Scientist: This site on a DUF2853 domain-containing protein from Pseudomonadota mixes greasy side chains with charges of both signs. How can a 68-residue minibinder cover the first without stranding the second?

The target is: MADVIQVIEDVKKYDANVDEQLVTSIFRSLGPVVYNRDTRYVACSDPYELEMIRDGFLSRQLNIKLSKKELDDVLQETCQQMADSHMKLRVTFYYLLVTRFNKQSHF

The starting binder, our initial template, is: DSAMEQLIRESEEIVRDYPEEGEKIIAEARRNRGRPGAAEAFKRSLEGAPYNLALMLFALLRRVAREQ

The predicted pose of the binder on its target:
């Protein structure tokens, strides 16, 4: 179960100076996705999951102009960054991507 | 089969916030129930759906397929 407070604590594992407003904005932008048992977590072992994040979130939503290969590499790095978390919260995963690409203004 | 019935049943809950897009997706899934390629047709029906809706419905499709 994810709520904003729980998500902020999860993000602190990876960013000690967590931007709580950004976490909250990402949380809100996902709407029912964060409460859905099938989508509140990111399945790094599922290549289609990563493809949807690459094409739908990074390229289309965030307008990141890197190649598919470069975006795939970043997604793998983010999966590895969160390797200690068996259940990787989608908001945390997105937060790390948004901050890495400096796309906070999209939220 | 029971996989498509589960898919349709659970999709109805997800699409409540997307009544126009959801109605079309569910109606198409019902029409394809029991036919070859029903899962692929469901997947294709998500192409133009809002991203959050497509994300939830495709994740459901993949879970139902894994439970076969």
């Amino acid at each position: 179960m994810a709520d904003v407070i729980q998500v902020i604590e999860d993000v602190k594992k990876y960013d000690a100076n967590v931007d709580e407003q950004l976490v909250t904005s990402i949380f809100r932008s996902l709407g029912p996705v964060v409460y859905n048992r099938d989508t509140r977590y990111v399945a790094c072992s599922d290549p289609y999951e990563l493809e949807m994040i690459r094409d739908g979130f990074l390229s289309r939503q965030l307008n990141i102009k890197l190649s598919k290969k470069e975006l795939d590499d970043v997604l793998q790095e983010t999966c590895q960054q969160m390797a200690d978390s068996h259940m990787k919260l989608r908001v945390t995963f997105y937060y790390l991507l948004v901050t890495r690409f400096n796309k906070q203004s999209h939220f | 089969d029971s996989a498509m019935e589960q898919l349709i049943r659970e999709s109805e809950e997800i699409v409540r916030d997307y009544p126009e897009e959801g109605e079309k997706i569910i109606a198409e899934a019902r029409r394809n129930r029991g036919r070859p390629g029903a899962a692929e047709a469901f997947k294709r029906s998500l192409e133009g759906a809002p991203y959050n809706l497509a994300l939830m419905l495709f994740a459901l499709l993949r879970r139902v397929a894994r439970e076969q």

Colleague: Every structure and outcome here is a computer's prediction, not a bench measurement. The binder's second helix lays Leu55 and Phe58 against target Met52, while its Arg62 and Arg63 pair with target Asp46 and Asp38.

Scientist: True or false: with proline 19 to alanine and methionine 56 to serine, the binder no longer binds as well.

Colleague: True, predicted binding is far worse, with no reliable pose. Binder Pro19 has no steady contact, but Met56 covers target Pro32, Val33, Asn36 and Thr39. Losing that cover may matter here, though the replacements aren't separated.

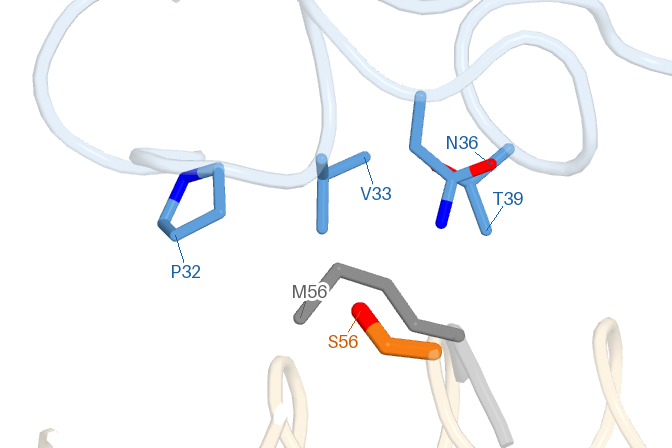
Methionine 56 to serine near target Pro32, Val33, Asn36 and Thr39, with the old side chain gray, the new one orange and target residues blue. Only one of the repeated predictions is pictured each time, with dashes for its possible hydrogen bonds; the text follows the consensus of the predictions, so the two can differ.

Scientist: Should I expect a boost from tyrosine 18 to phenylalanine, proline 19 to alanine, lysine 43 to glutamine and alanine 54 to glycine?

Colleague: Yes, a boost is predicted, and this mutant becomes the template. The replaced positions hardly touch the target. Elsewhere, binder Asp17 and Glu21 now meet target Pro32, and binder Arg44 hydrogen-bonds to target His106's backbone. The helices may settle differently, but no single replacement earns the credit.

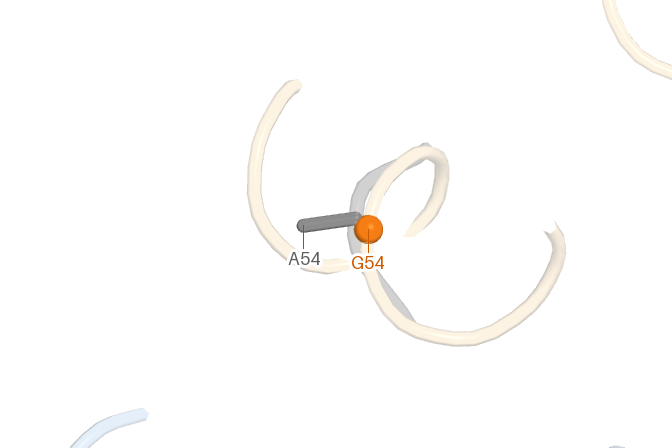
Alanine 54 to glycine, with no target residue near enough to draw.

Scientist: Your verdict on glutamate 21 to glutamine with arginine 44 to asparagine: help, hindrance or neither?

Colleague: Neither, really, by prediction, so the template stays. Binder Gln21 keeps target Pro32 and trades contact with Gly31 for a hydrogen bond to Ser29's backbone. Binder Asn44 preserves the bond to target His106, so neither original charge seems essential.

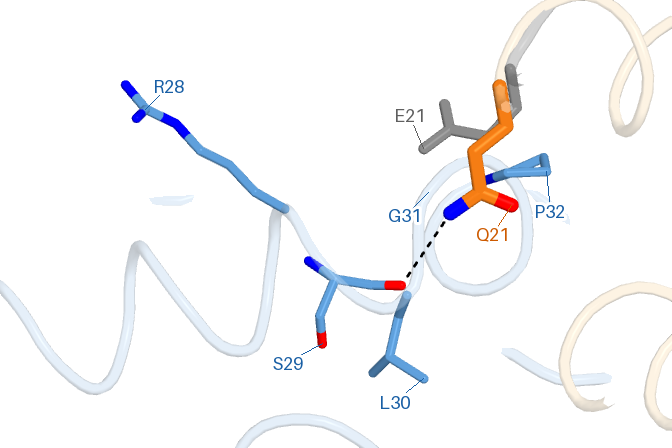
Glutamate 21 to glutamine beside target Ser29, Gly31 and Pro32.

Scientist: Is the mutant with isoleucine 14 to alanine, leucine 55 to isoleucine and phenylalanine 58 to tryptophan a downgrade?

Colleague: Yes, a large predicted downgrade, without a credible pose. In the template, Ile14 only grazes target Asn36, but Leu55 rests on target Val33, Met52 and Arg90, and Phe58 on target Tyr48 and Met52. Altered branching and a larger ring could spoil that fit.

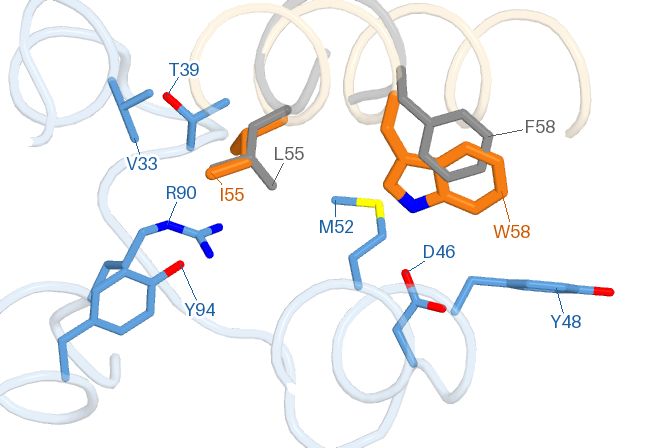
Leucine 55 to isoleucine and phenylalanine 58 to tryptophan near target Val33, Tyr48, Met52 and Arg90.

Scientist: Briefly, what is the expected effect of glycine 48 to alanine with methionine 56 to serine?

Colleague: They're expected to enhance binding, and both join the template. Binder Ala48 brushes target Gln61 as glycine did, but may steady the second helix. Ser56 gives up most of methionine's packing, while binder Phe18 gains target Pro32. Both replacements from the first mutant are now present, so their effect apparently depends on the surrounding sequence.

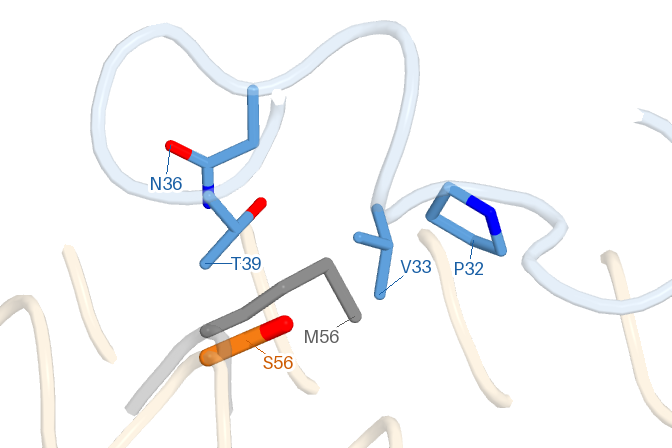
Methionine 56 to serine beside target Pro32, Val33, Asn36 and Thr39.

Scientist: Do glutamate 21 to lysine, tyrosine 51 to aspartate and arginine 62 to isoleucine weaken or strengthen binding?

Colleague: They weaken it sharply in the prediction, leaving no trustworthy pose. The template's Glu21 touches target Pro32, its Tyr51 lies on target Gly56 and hydrogen-bonds to Arg60, and its Arg62 pairs with target Asp46. Removing both a ring and a salt bridge plausibly costs too much.

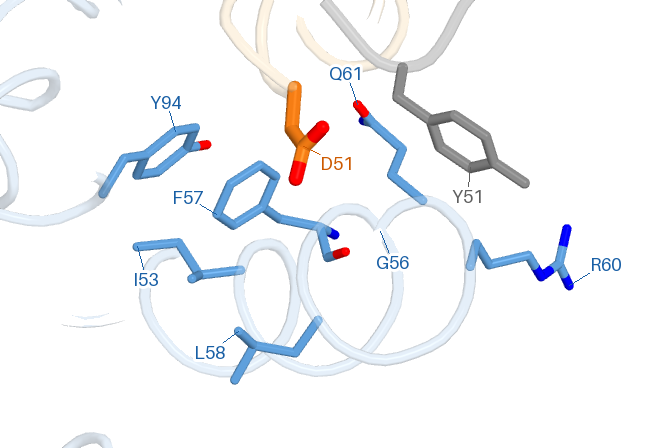
Tyrosine 51 to aspartate, overlaid on the template's pose, near target Gly56, Phe57 and Arg60.

Scientist: True or false: glutamate 10 to tyrosine, phenylalanine 18 to leucine and glutamate 28 to histidine leave the binder binding less well.

Colleague: True, much less well as modelled, and its placement is uncertain. These first-helix replacements remove an acid near target Asp38, a ring on target Pro32 and a salt bridge to target Arg28. The latter two losses may outweigh any relief of repulsion.

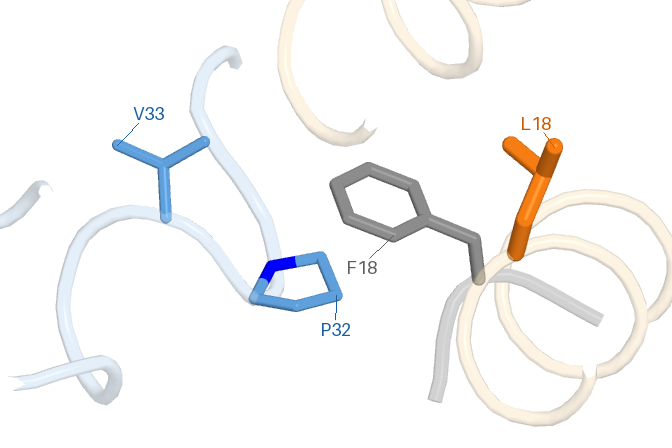
Phenylalanine 18 to leucine, overlaid on the template's pose, near target Pro32 and Val33.

Scientist: Should I expect phenylalanine 18 to histidine with alanine 59 to leucine to boost binding?

Colleague: No, expect a steep decline, with no dependable pose. Binder Phe18 lies on target Pro32, and binder Ala59 sits against target Asp38. Leucine could crowd that acid and screen it from water, though histidine's part isn't isolated.

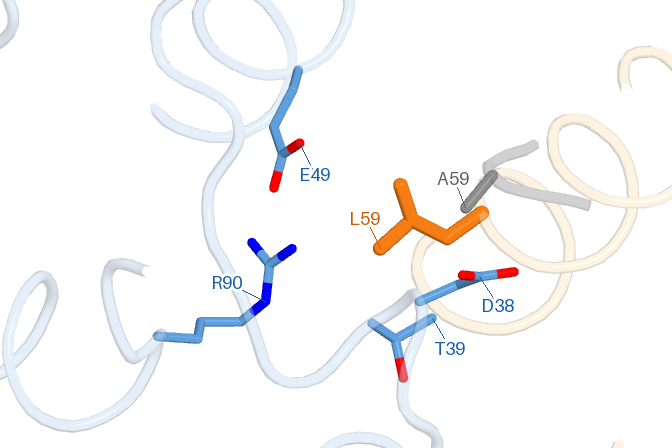
Alanine 59 to leucine near target Asp38, Thr39, Glu49 and Arg90.

Scientist: Help, hindrance or neither: phenylalanine 18 to histidine, proline 50 to alanine and tyrosine 51 to phenylalanine?

Colleague: A predicted help, and all three enter the template. Binder His18 still covers target Pro32, which shifts suspicion for the previous result toward Leu59. Binder Ala50 makes no steady contact, like the proline. Phe51 loses the hydrogen bond to target Arg60 but keeps Gly56 and gains Met52, a greasy partner that may suit its ring.

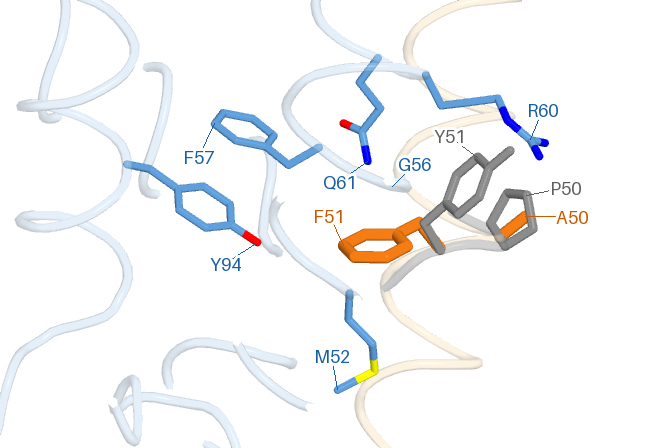
Tyrosine 51 to phenylalanine and proline 50 to alanine near target Met52, Gly56 and Arg60.

Scientist: Should aspartate 17 to isoleucine, asparagine 52 to glutamine and arginine 62 to lysine count as a downgrade?

Colleague: Yes, a severe one by prediction. Yet binder Ile17 keeps target Pro32, and Gln52 keeps the bond to target Ser29. Lys62 pairs with target Asp46 and Glu49 but leaves Tyr48, and binder Arg44 stops packing against target His106. These changes don't fully explain so large a drop.

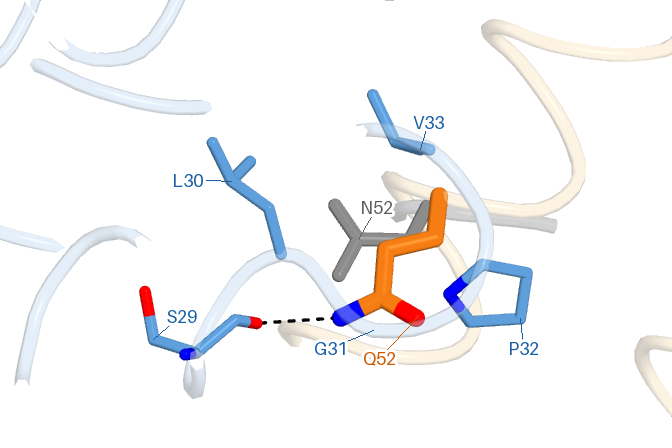
Asparagine 52 to glutamine beside target Ser29, Leu30 and Val33.

Scientist: What effect is expected from aspartate 17 to glutamine with glutamate 21 to phenylalanine?

Colleague: Essentially none is expected, so the template stands. Both binder positions still touch target Pro32, and Phe21 also reaches Ser29. Meanwhile binder Asn52 loses its bond to target Ser29 and its contact with Leu30, perhaps cancelling the gain.

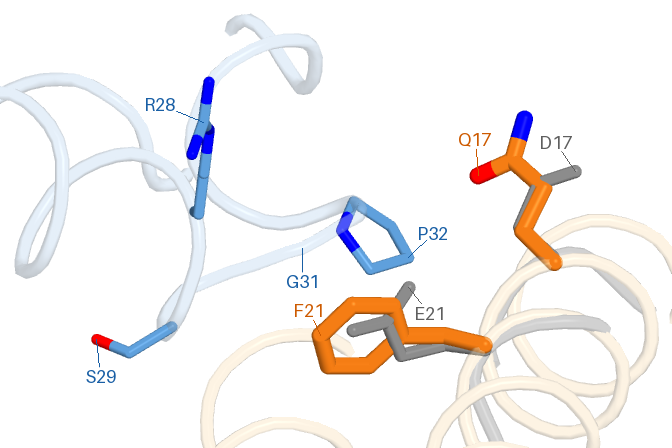
Glutamate 21 to phenylalanine and aspartate 17 to glutamine near target Ser29, Gly31 and Pro32.

Scientist: Does asparagine 52 to isoleucine with phenylalanine 58 to valine weaken or strengthen binding?

Colleague: It greatly weakens predicted binding, and no convincing pose emerges. Isoleucine's side chain cannot make binder Asn52's hydrogen bond to target Ser29, and valine probably falls short of target Tyr48, where Phe58 rests. Both also branch near the backbone, which helices tend to disfavor.

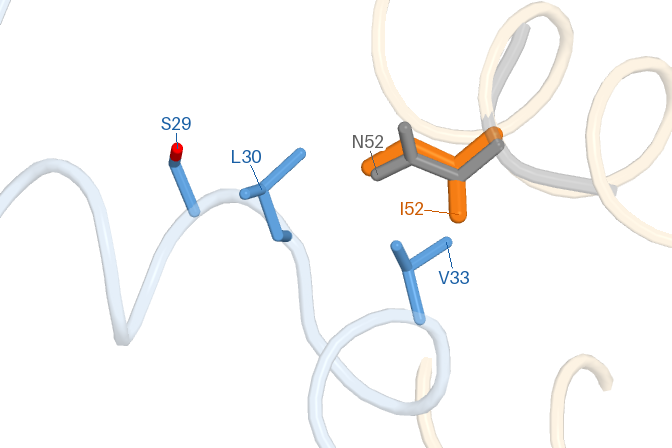
Asparagine 52 to isoleucine near target Ser29, Leu30 and Val33.

Scientist: True or false: isoleucine 14 to alanine, arginine 44 to phenylalanine, alanine 48 to glycine and phenylalanine 51 to leucine reduce binding.

Colleague: True, modelled binding falls. Binder Ala14 and Gly48 have little or no contact, while Phe44 spreads over target Gln61, Leu62, His106 and Phe107. But binder Leu51 loses target Met52, and the binder's Arg62 and Arg63 stop resting on target Tyr48 and Asp38. Extra contact at the edge apparently doesn't repay these losses.

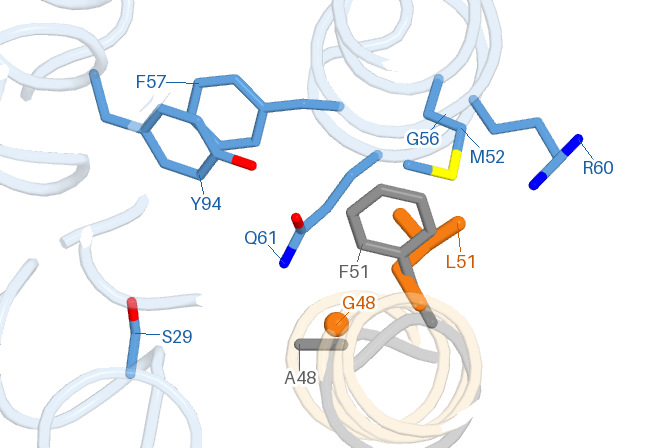
Phenylalanine 51 to leucine and alanine 48 to glycine near target Met52, Gly56 and Gln61.

Scientist: Should I expect a boost from aspartate 17 to phenylalanine, leucine 55 to tryptophan, phenylalanine 58 to leucine and arginine 62 to tyrosine?

Colleague: No, expect a heavy decline, with the pose unresolved. Binder Asp17 borders target Pro32, while Leu55 nestles among target Val33, Thr39, Met52 and Arg90, where tryptophan may not fit. The mutant also removes the template's ring on target Tyr48 and its charge beside Asp46.

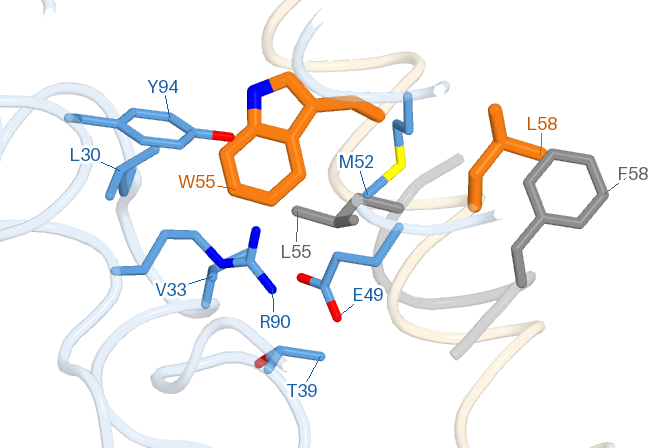
Leucine 55 to tryptophan and phenylalanine 58 to leucine near target Val33, Thr39, Met52 and Arg90.

Scientist: Your verdict on glutamate 47 to arginine with arginine 62 to glutamine?

Colleague: A predicted hindrance. Binder Glu47 lies against target Arg60 and Gln61, whereas Arg47 only skims Arg60, possibly repelled by it. Neutral Gln62 loses the salt bridge to target Asp46 and scarcely reaches Tyr48.

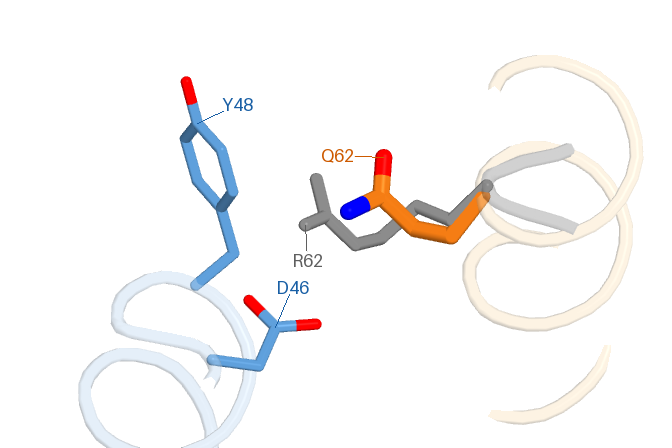
Arginine 62 to glutamine beside target Asp46 and Tyr48.

Scientist: Is arginine 44 to glutamate, with leucine 55 to isoleucine and arginine 62 to lysine, a downgrade?

Colleague: Yes, a predicted downgrade. Binder Glu44 loses the hydrogen bond to target His106. Ile55 keeps target Val33 and Thr39 but loses Met52 and Arg90. Lys62 again retains target Asp46 without Tyr48, suggesting that arginine's flat end supplies packing as well as charge.

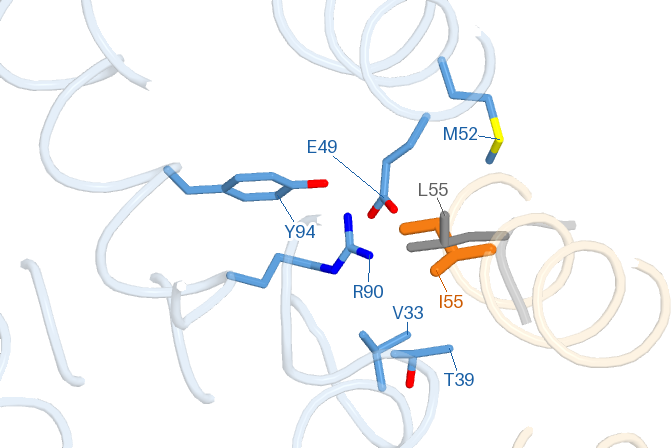
Leucine 55 to isoleucine near target Val33, Thr39, Met52 and Arg90.

Scientist: Which design comes out best overall?

Colleague: The template that gained His18, Ala50 and Phe51, and already carried Ala19, Gln43, Ala48, Gly54 and Ser56. It has a confidently modelled interface and is predicted to bind far better than the start.

Its sequence is: DSAMEQLIRESEEIVRDHAEEGEKIIAEARRNRGRPGAAEAFQRSLEAAAFNLGLSLFALLRRVAREQ

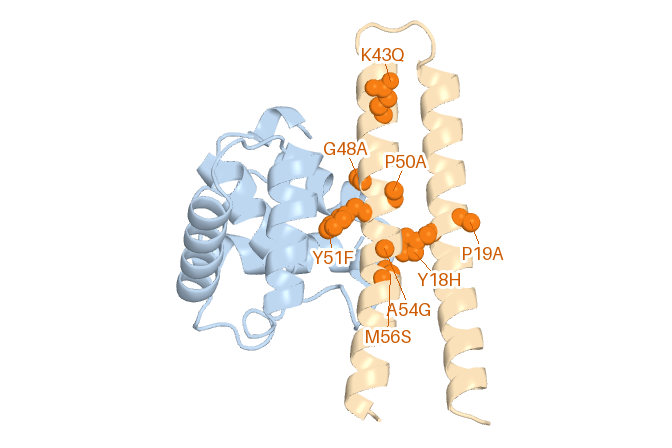
The final complex, with the target pale blue, the binder pale orange and side chains that differ from the start as orange spheres.

Scientist: So what does this target want from a binder?

Colleague: Replacements came in groups, so individual preferences are inferences. The predictions favor a second helix with Phe51 on target Met52 and Gly56, Leu55 between target Val33 and Met52, and Phe58 on target Tyr48. Around these, they favor binder Asn52 bonding to target Ser29's backbone, small Ala59 beside target Asp38, and arginines at binder positions 62 and 63 for target Asp46 and Asp38.

At the edges, they favor a ring at binder position 18 over target Pro32, glutamate at 47 near target Arg60, and a hydrogen-bond donor at 44 for target His106. Binder positions 17 and 21 look more tolerant. The changes to avoid are added bulk at 55 or 59, isoleucine at 55, resizing Phe58, losing the ring at 51, and replacing Arg62, even with lysine.